Antibody Fv variants against 50S ribosomal protein L7ae

The starting design was an antibody Fv that sat on 50S ribosomal protein L7ae through its heavy-chain CDRs, CDR-L1 and CDR-L3. Every structure and outcome described here was predicted by computation, and none was measured.

Target: MVEDIKSVYGFIEKVAEKGKIVKGVNEVTKHIERGNAKLVVSAQDVDPKEIVMHLPILCKEKGVPFIEVPSKTELGKSAKLPVNCSSIAIIDFGGLDDEAKNIIEKLTNK

Starting design: VH: QVQLVQSGAEVKKPGSSVKVSCKASGGSFTYTNMHWVRQAPGQGLEWIGRILPYSDYINYNQKFKGRATITADKSTSTAYMELSSLRSEDTAVYYCARGSDLFSPLMGYWGQGTLVTVSS VL: QIQLTQSPSSLSASVGDRVTITCSASSSDGDLYWYQQKPGKAPKAWIYYADTLESGVPSRFSGSGSGTDYTLTISSLQPEDFATYYCQQFYSTLLTFGGGTKVEIK

Folding the sequences together gives this model.
């Protein structure tokens, strides 16, 4: 699990360069509701938790794969942000489809 | 490349059911949406519903909810659409259409269509 | 429920003409797509996200618009462009097609 989480941060870093991501709870929520989010990643260390607690429920309702990672600091860094990031949504995998599939298989429920 | 091959034409009586199959080859069946769309003679396109085989996540057009059943068999890369309580206005060409990319909502690849005729 | 109104329902045009097709949505919440369909054939994805051409679509096609009002434009109509064009809106889990616009040879 620790190595799997490290690979998620690395994957996000690649997608931020080659694909398309949206960042922050409001943008993430908007794209889940629009139906164009392909994968959502949320940090577990967000306080208050109410900021992100709707995301797993909404993703389930919309059929979007959902992953939690431990650190909003690491999520921000992987998303190429100078600040912490509570959540991201991937809109375009940027040709990293095989890596995306492997991560989703290992870390999300069906 | 990506190919979608549908089952053959069917003639049905009112009140019966039809099950159309769509076998996919190429690309990723499990991680792409499969849509069903119909087109009555001389009419426009009408979305019936979709399935994401990865999670069996299914959505229906409200018009068909209760009559349409969409399923997928990952082991054979085949999607199915069953429509029950058929009426004459269900006469149409039924298409399967597959997402362009992983989890994409865009219908990039289409089957050849299956004509379903409902007549007494 | 999303409703899409395409206008006109049909038009006749000559090779070389500029053609504009409109699509009006009842809701501004969704993404807008265009499809081309020739008689007896399945539709083809043509324009996604209102203005982005699918691979292989000629540059004489363009899409524009946002909110509830969208257009597809063909700057100089070619013989292979005679077809029916459908707009489609996708929002959340809902997907709706417009009624189509048939472009016929004059």
């Amino acid at each position: 699990m620790v190595e799997d989480i490290k690979s998620v941060y690395g994957f996000i870093e690649k997608v931020a360069e080659k694909g398309k991501i949206v960042k922050g709870v409001n943008e993430v929520t908007k794209h889940i509701e629009r139906g164009n989010a392909k994968l959502v990643v949320s940090a577990q260390d967000v306080d208050p938790k109410e900021i992100v607690m709707h995301l797993p429920i909404l993703c389930k309702e919309k059929g979007v794969p959902f992953i939690e990672v431990p650190s909003k600091t690491e999520l921000g860094k992987s998303a190429k942000l100078p600040v912490n990031c509570s959540s991201i949504a991937i809109i375009d995998f940027g040709g990293l489809d095989d890596e995306a599939k492997n991560i989703i298989e290992k870390l999300t429920n069906k | 490349q990506v190919q979608l091959v549908q089952s053959g034409a069917e003639v049905k009586k009112p009140g019966s059911s039809v099950k159309v199959s769509c076998k996919a080859s190429g690309g990723s069946f499990t991680y792409t949406n499969m849509h069903w769309v119909r087109q009555a003679p001389g009419q426009g396109l009408e979305w019936i519903g979709r399935i994401l085989p990865y999670s069996d996540y299914i959505n229906y057009n409200q018009k068909f909810k209760g009559r349409a059943t969409i399923t997928a068999d990952k082991s054979t890369s085949t999607a199915y659409m069953e429509l029950s309580s058929l009426r004459s206005e269900d006469t149409a060409v039924y298409y399967c259409a597959r997402g362009s990319d992983l989890f994409s909502p865009l219908m990039g690849y289409w089957g050849q269509g299956t004509l379903v005729t409902v007549s007494s | 429920q999303i409703q899409l109104t395409q206008s006109p329902s049909s038009l006749s045009a000559s090779v070389g003409d500029r053609v504009t097709i409109t699509c009006s949505a009842s809701s501004s919440d969704g993404d807008l797509y265009w499809y081309q369909q020739k008689p007896g054939k399945a539709p083809k994805a043509w324009i996604y996200y209102a203005d982005t051409l699918e691979s292989g679509v000629p540059s004489r096609f363009s899409g524009s618009g946002s909110g509830t009002d969208y257009t597809l434009t063909i700057s100089s109509l070619q013989p292979e462009d005679f077809a029916t064009y459908y707009c489609q809106q996708f929002y959340s889990t809902l997907l709706t097609f417009g009624g189509g616009t048939k472009v016929e040879i004059k």

Binder residues carry H: or L: for the heavy or light chain, target residues have no prefix, and numbering is sequential along each chain. CDR-H3 lay against K38, P65, F93, D97 and I104, while CDR-H1 and CDR-H2 met the target's C-terminal region and the stretch from E61 to G63. The light chain gathered around R34 and G35 and also reached K62. Each mutant was made from, and compared with, the best design so far, called the incumbent.

Mutant 1. H:L102P replaced a CDR-H3 leucine that rested against F93 and D97. Predicted affinity fell steeply, and the mutant could not be placed reliably on the target. Proline has less reach than leucine, lacks a backbone NH and restricts the main chain, so it probably disturbed both the packing and the shape of the loop.

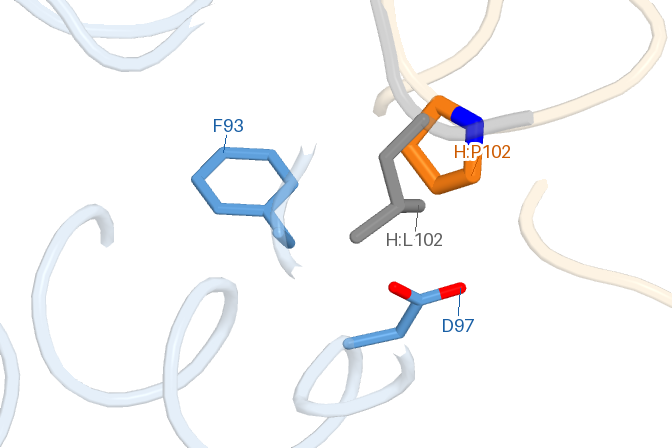
H:L102P laid onto the earlier design's pose near F93 and D97, with the old side chain gray, the new one orange and target residues blue. Dashes in these pictures mark polar contacts in a single prediction; only those that persist from model to model count as bonds in the text.

Mutant 2. L:D31E lengthened the CDR-L1 aspartate that formed a salt bridge with R34. The mutant ranked lower than the incumbent, and its binding mode was uncertain. Glutamate keeps the charge but adds a methylene, which suggested that the pairing depended on where the carboxylate sat.

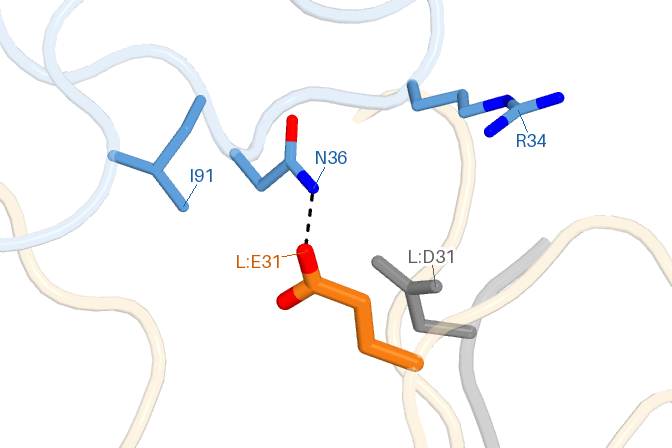
L:D31E with target residues R34, N36 and I91.

Mutant 3. L:S92D put an acid in place of a CDR-L3 serine that hydrogen-bonded to K62 and, backbone to backbone, to R34. It came out behind in the prediction, with no dependable pose. Although an acid might seem a natural partner for lysine, a small neutral residue may have fitted better where the backbones ran so close.

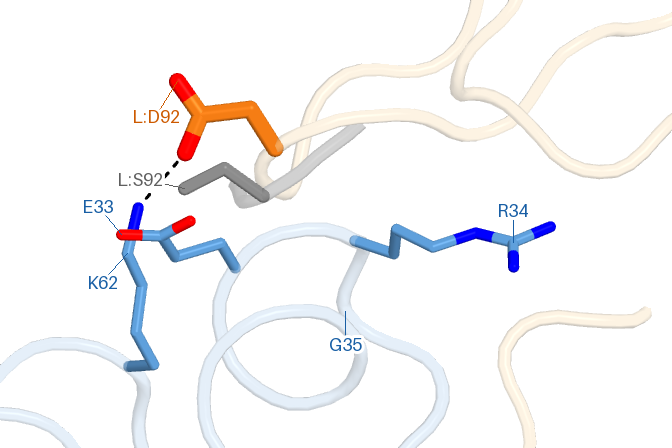
L:S92D with target residues E33, R34, G35 and K62.

Mutant 4. L:S92W exchanged the same serine, with its hydrogen bonds to R34 and K62, for tryptophan. This swap was predicted to be severely damaging, and no convincing complex emerged. The indole probably crowded the close approach to R34, consistent with a preference for a small side chain here.

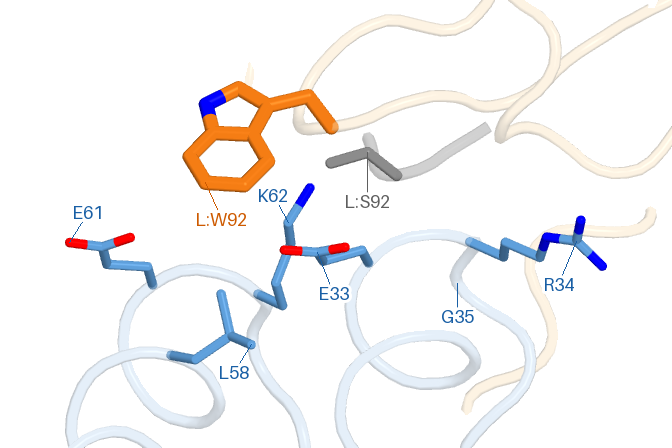
L:S92W with target residues including R34, G35, L58 and K62.

Mutant 5. H:Y31Q changed a CDR-H1 tyrosine that lay against K101 and hydrogen-bonded to E105. The mutant underperformed badly in silico, and its position on the target was unresolved. Glutamine can still form hydrogen bonds, so the likelier loss was the broad ring against the lysine's aliphatic stem.

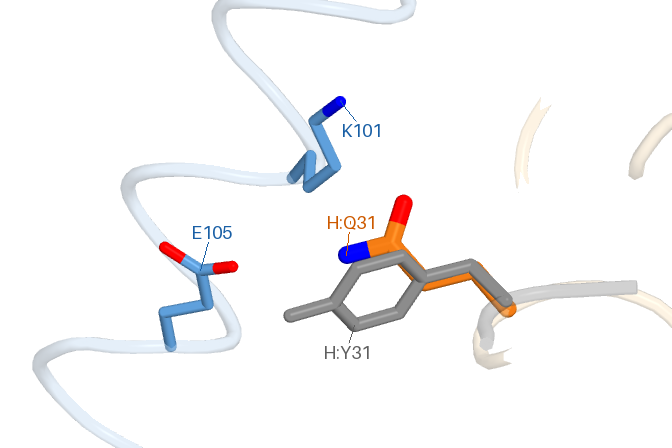
H:Y31Q superimposed on the earlier design's pose, with target residues K101 and E105.

Mutant 6. H:Y31F removed only the hydroxyl from that tyrosine, the partner of K101 and E105. Predicted affinity rose, and the mutant became the incumbent. The phenylalanine stayed against K101 without the bond to E105, while H:L102 gained a backbone hydrogen bond to K38. Taken with the glutamine result, this pointed to the ring as the useful part of the residue.

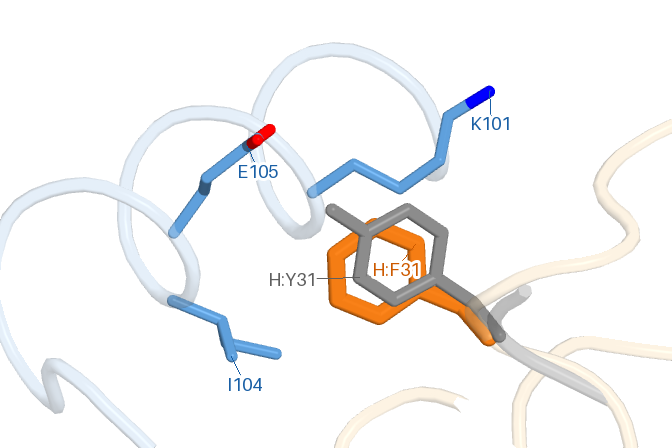
H:Y31F with target residues K101, I104 and E105.

Mutant 7. H:L102Y enlarged the leucine that now contacted F93, D97 and K101 and bonded through its backbone to K38. The mutant ranked far lower and yielded no trustworthy pose. A long, rigid phenol may not have fitted the space that a compact, branched leucine occupied.

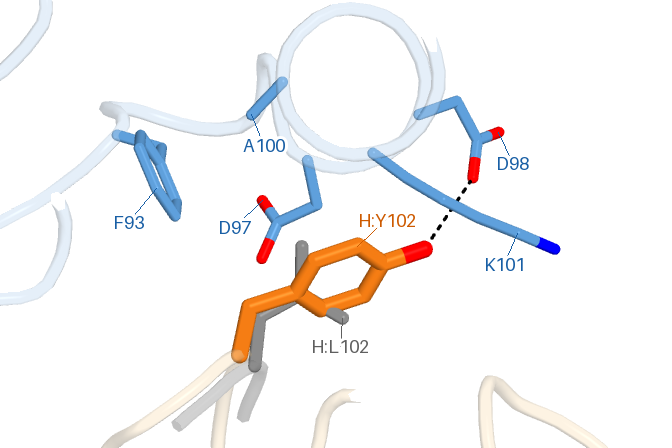
H:L102Y with target residues F93, D97, D98, A100 and K101.

Mutant 8. H:F31H put histidine in place of the phenylalanine resting on K101. It came out well behind in the prediction, leaving no reliable contacts to inspect. Imidazole is aromatic but smaller and more polar, so the position appeared to need a substantial hydrophobic face, which both phenylalanine and tyrosine offer.

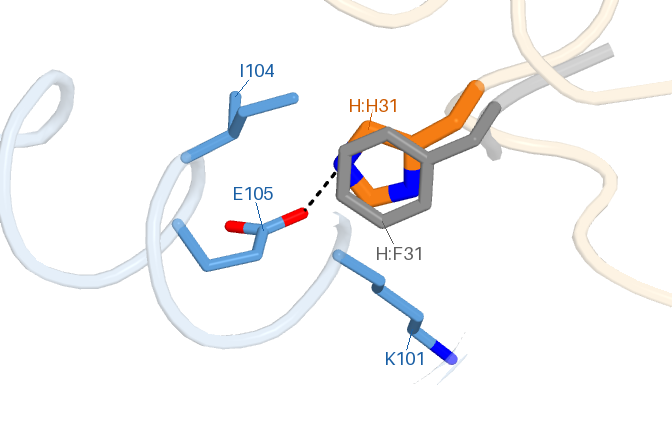
H:F31H with target residues K101, I104 and E105.

Mutant 9. H:Y57F altered a CDR-H2 tyrosine that lay along E61, K62 and G63 and hydrogen-bonded to the E61 backbone. The mutant outperformed the incumbent in silico and took its place. The ring kept the same neighbours, the hydrogen bond disappeared, and L:T93 came into contact with K62. The hydroxyl may not have repaid the cost of shedding its water, or its removal may have let CDR-L3 settle closer.

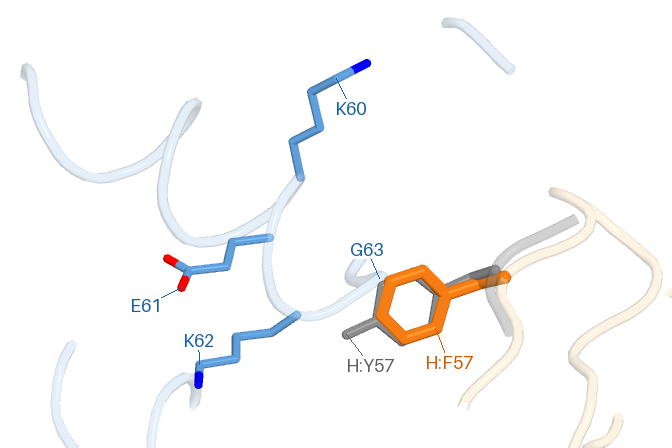
H:Y57F with target residues K60, E61, K62 and G63.

Mutant 10. H:L102G removed the side chain that sat against F93, D97 and K101. Predicted affinity fell sharply, and the complex was poorly defined. Glycine probably left a gap and loosened the loop. Alongside proline and tyrosine, it suggested that this site needed something close to leucine in size, shape and backbone behaviour.

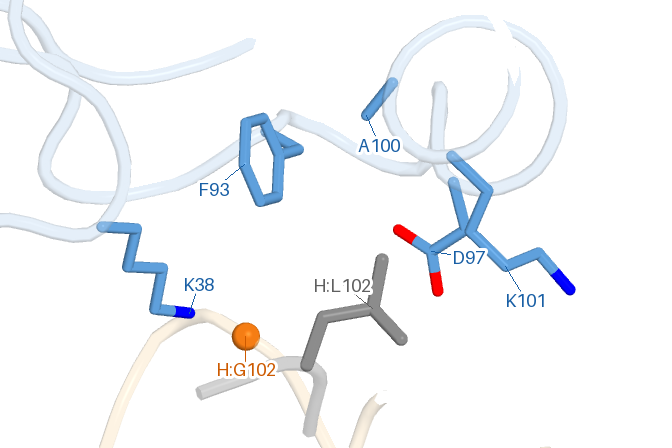
H:L102G laid onto the earlier design's pose, with target residues K38, F93, D97, A100 and K101.

Mutant 11. H:D101V substituted valine for a CDR-H3 aspartate lying close to the like charge of D97. The swap was predicted to be highly damaging, and no clear binding mode remained. The incumbent's contacts did not explain this, since removing a repulsion would ordinarily help. The aspartate may have supported the loop's shape or interacted favorably with nearby K38.

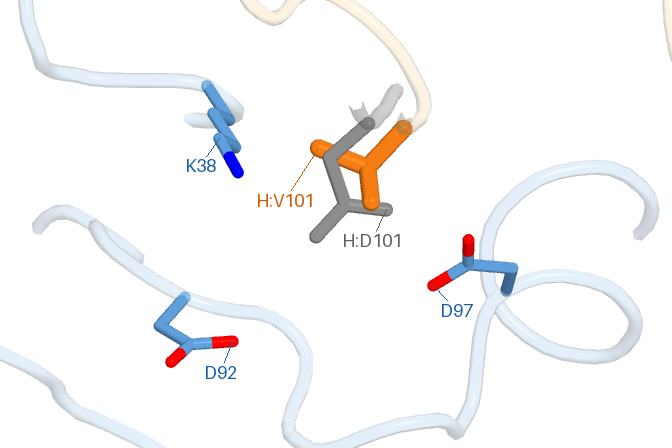
H:D101V with target residues K38, D92 and D97.

Mutant 12. L:Y49T shortened a CDR-L2 tyrosine that only grazed N36. The swap was predicted to be tolerated, ranking about level with the incumbent, and was not carried forward. Threonine made no persistent contact with the target, so the ring had probably contributed little.

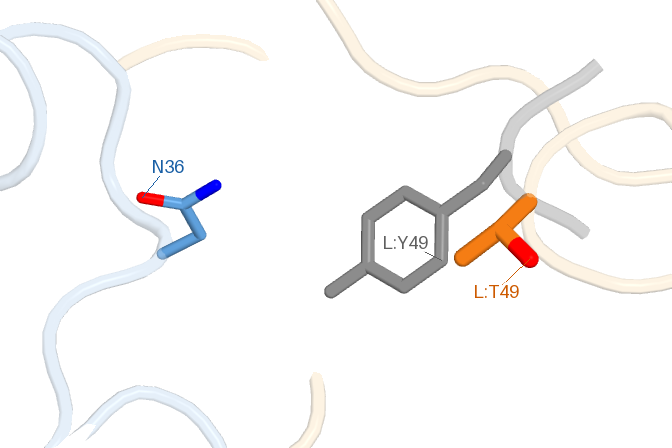
L:Y49T with target residue N36.

Mutant 13. H:S104R placed arginine at a CDR-H3 serine in marginal contact with K38. The mutant ranked far below the incumbent and could not be positioned with confidence. A long cationic side chain beside a lysine plausibly brought both repulsion and crowding, even though the serine itself had touched little.

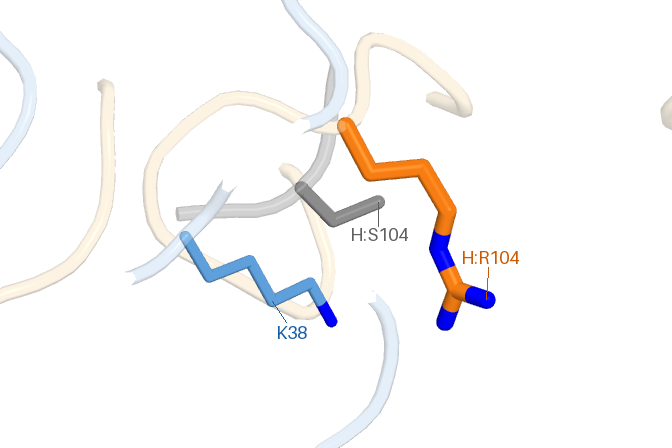
H:S104R superimposed on the earlier design's pose, with target residue K38.

Mutant 14. H:F103Y added a hydroxyl to the CDR-H3 phenylalanine nestled among K38, P65, F93 and I104. Predicted affinity fell. Tyrosine kept K38, P65 and I104 but lost F93, while H:Y54 gained a hydrogen bond to the I104 backbone. The largely nonpolar site probably accommodated the hydroxyl poorly, shifting the ring away from F93.

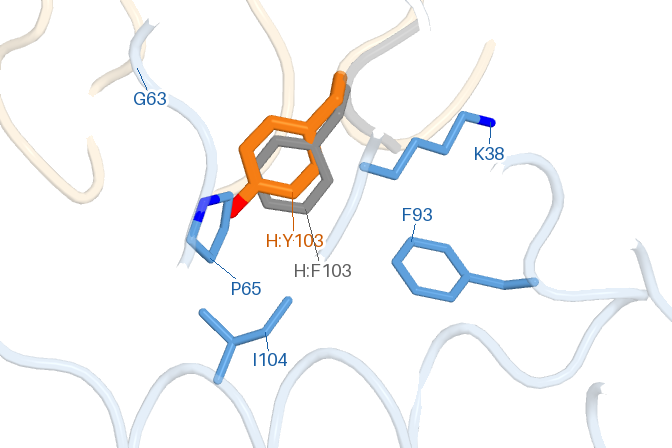
H:F103Y with target residues K38, G63, P65, F93 and I104.

Mutant 15. L:Y91H changed a CDR-L3 tyrosine that leaned on E33 and R34 in the incumbent. The mutant underperformed in silico. Histidine only brushed those residues, suggesting that the larger ring was needed to cover this part of the helix.

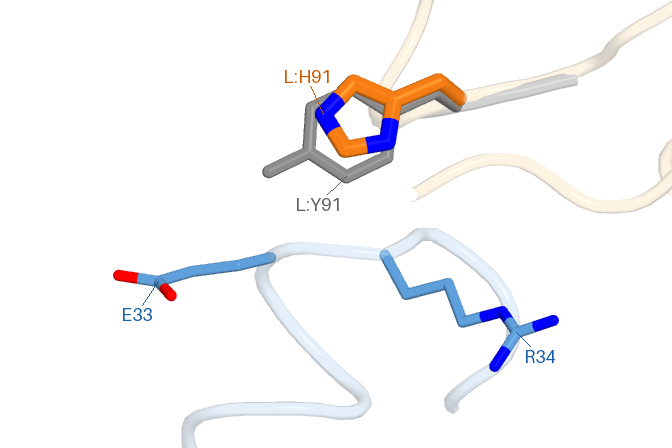
L:Y91H with target residues E33 and R34.

Mutant 16. H:Y54L replaced a CDR-H2 tyrosine that contacted I104 and K110 and hydrogen-bonded to T108. It came out ahead in the prediction and became the incumbent. Leucine made only light contact with P65 and I104, so the contacts did not account for the gain. Possibly a smaller nonpolar residue allowed the neighbouring loops to seat more easily.

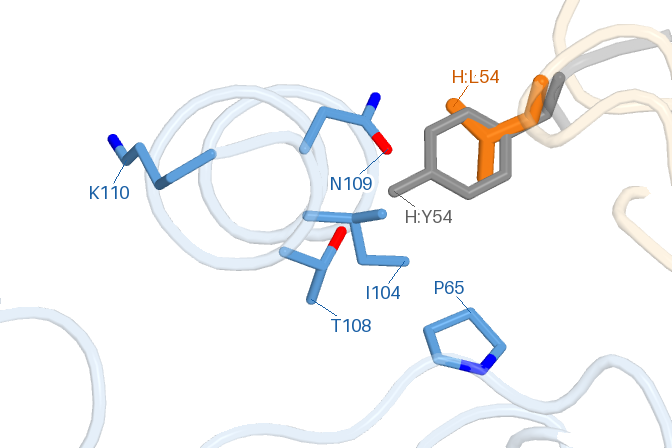
H:Y54L with target residues P65, I104, T108, N109 and K110.

Mutant 17. L:E54A removed the charge from a CDR-L2 glutamate that had no lasting contact with the target. Predicted affinity was essentially unchanged, and the incumbent stayed. Alanine made no stable contact either. A salt bridge between H:D101 and K38, present by then in the incumbent, was lost without evident cost, which cautioned against making that bridge the whole explanation for mutant 11.

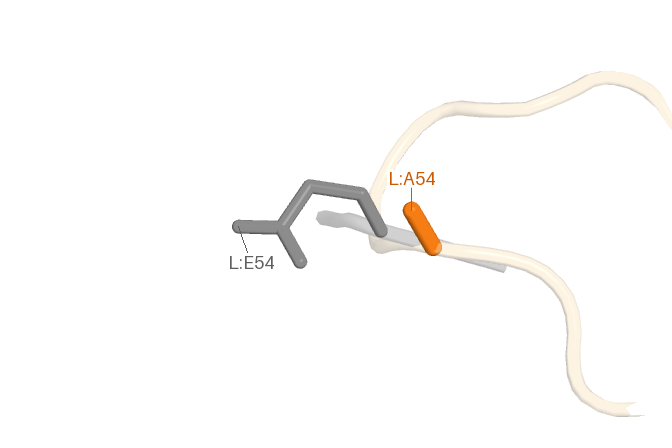
L:E54A, with no target residue near enough to be drawn.

The best design overall was mutant 16, which carried H:Y31F, H:Y57F and H:Y54L. It ranked far higher than the starting design, and its interface was predicted with confidence.

Final design: VH: QVQLVQSGAEVKKPGSSVKVSCKASGGSFTFTNMHWVRQAPGQGLEWIGRILPLSDFINYNQKFKGRATITADKSTSTAYMELSSLRSEDTAVYYCARGSDLFSPLMGYWGQGTLVTVSS VL: QIQLTQSPSSLSASVGDRVTITCSASSSDGDLYWYQQKPGKAPKAWIYYADTLESGVPSRFSGSGSGTDYTLTISSLQPEDFATYYCQQFYSTLLTFGGGTKVEIK

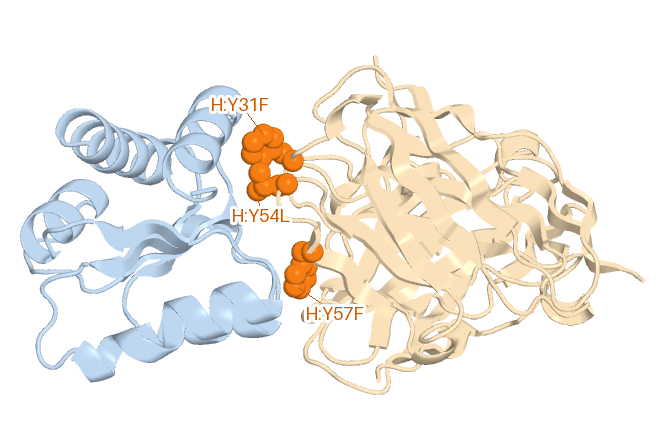
The whole final complex, with the target pale blue, the binder pale orange and the side chains that differ from the start as orange spheres.

Against this target, the predictions favored a CDR-H3 with closely fitted hydrophobic side chains: leucine at H:102 against F93, D97 and K101, with its backbone bonded to K38, and phenylalanine at H:103 among K38, P65, F93 and I104. They also favored keeping the flanking H:D101, despite its nearness to D97, and the small H:S104. Around this core, phenylalanine was preferred at H:31, on the helix bearing K101, I104 and E105, and at H:57, along E61 to G63, while leucine was preferred at H:54. At each of these positions, a nonpolar residue ranked above a tyrosine that had made a hydrogen bond.

On the light chain, the predictions favored a short acid at L:31 to pair with R34, a large aromatic ring at L:91 to lie against it, and a small neutral serine at L:92 to bond with its backbone and with K62. L:F90 on G35 and L:T93 on K62 completed the interface but were not varied, and the CDR-L2 swaps made little difference. The changes to avoid, by these predictions, were proline, glycine or tyrosine at H:102, valine at H:101, a bulky positive residue beside K38, larger side chains at L:31 or L:92, smaller polar replacements for the rings at H:31 and L:91, and a hydroxyl on H:F103.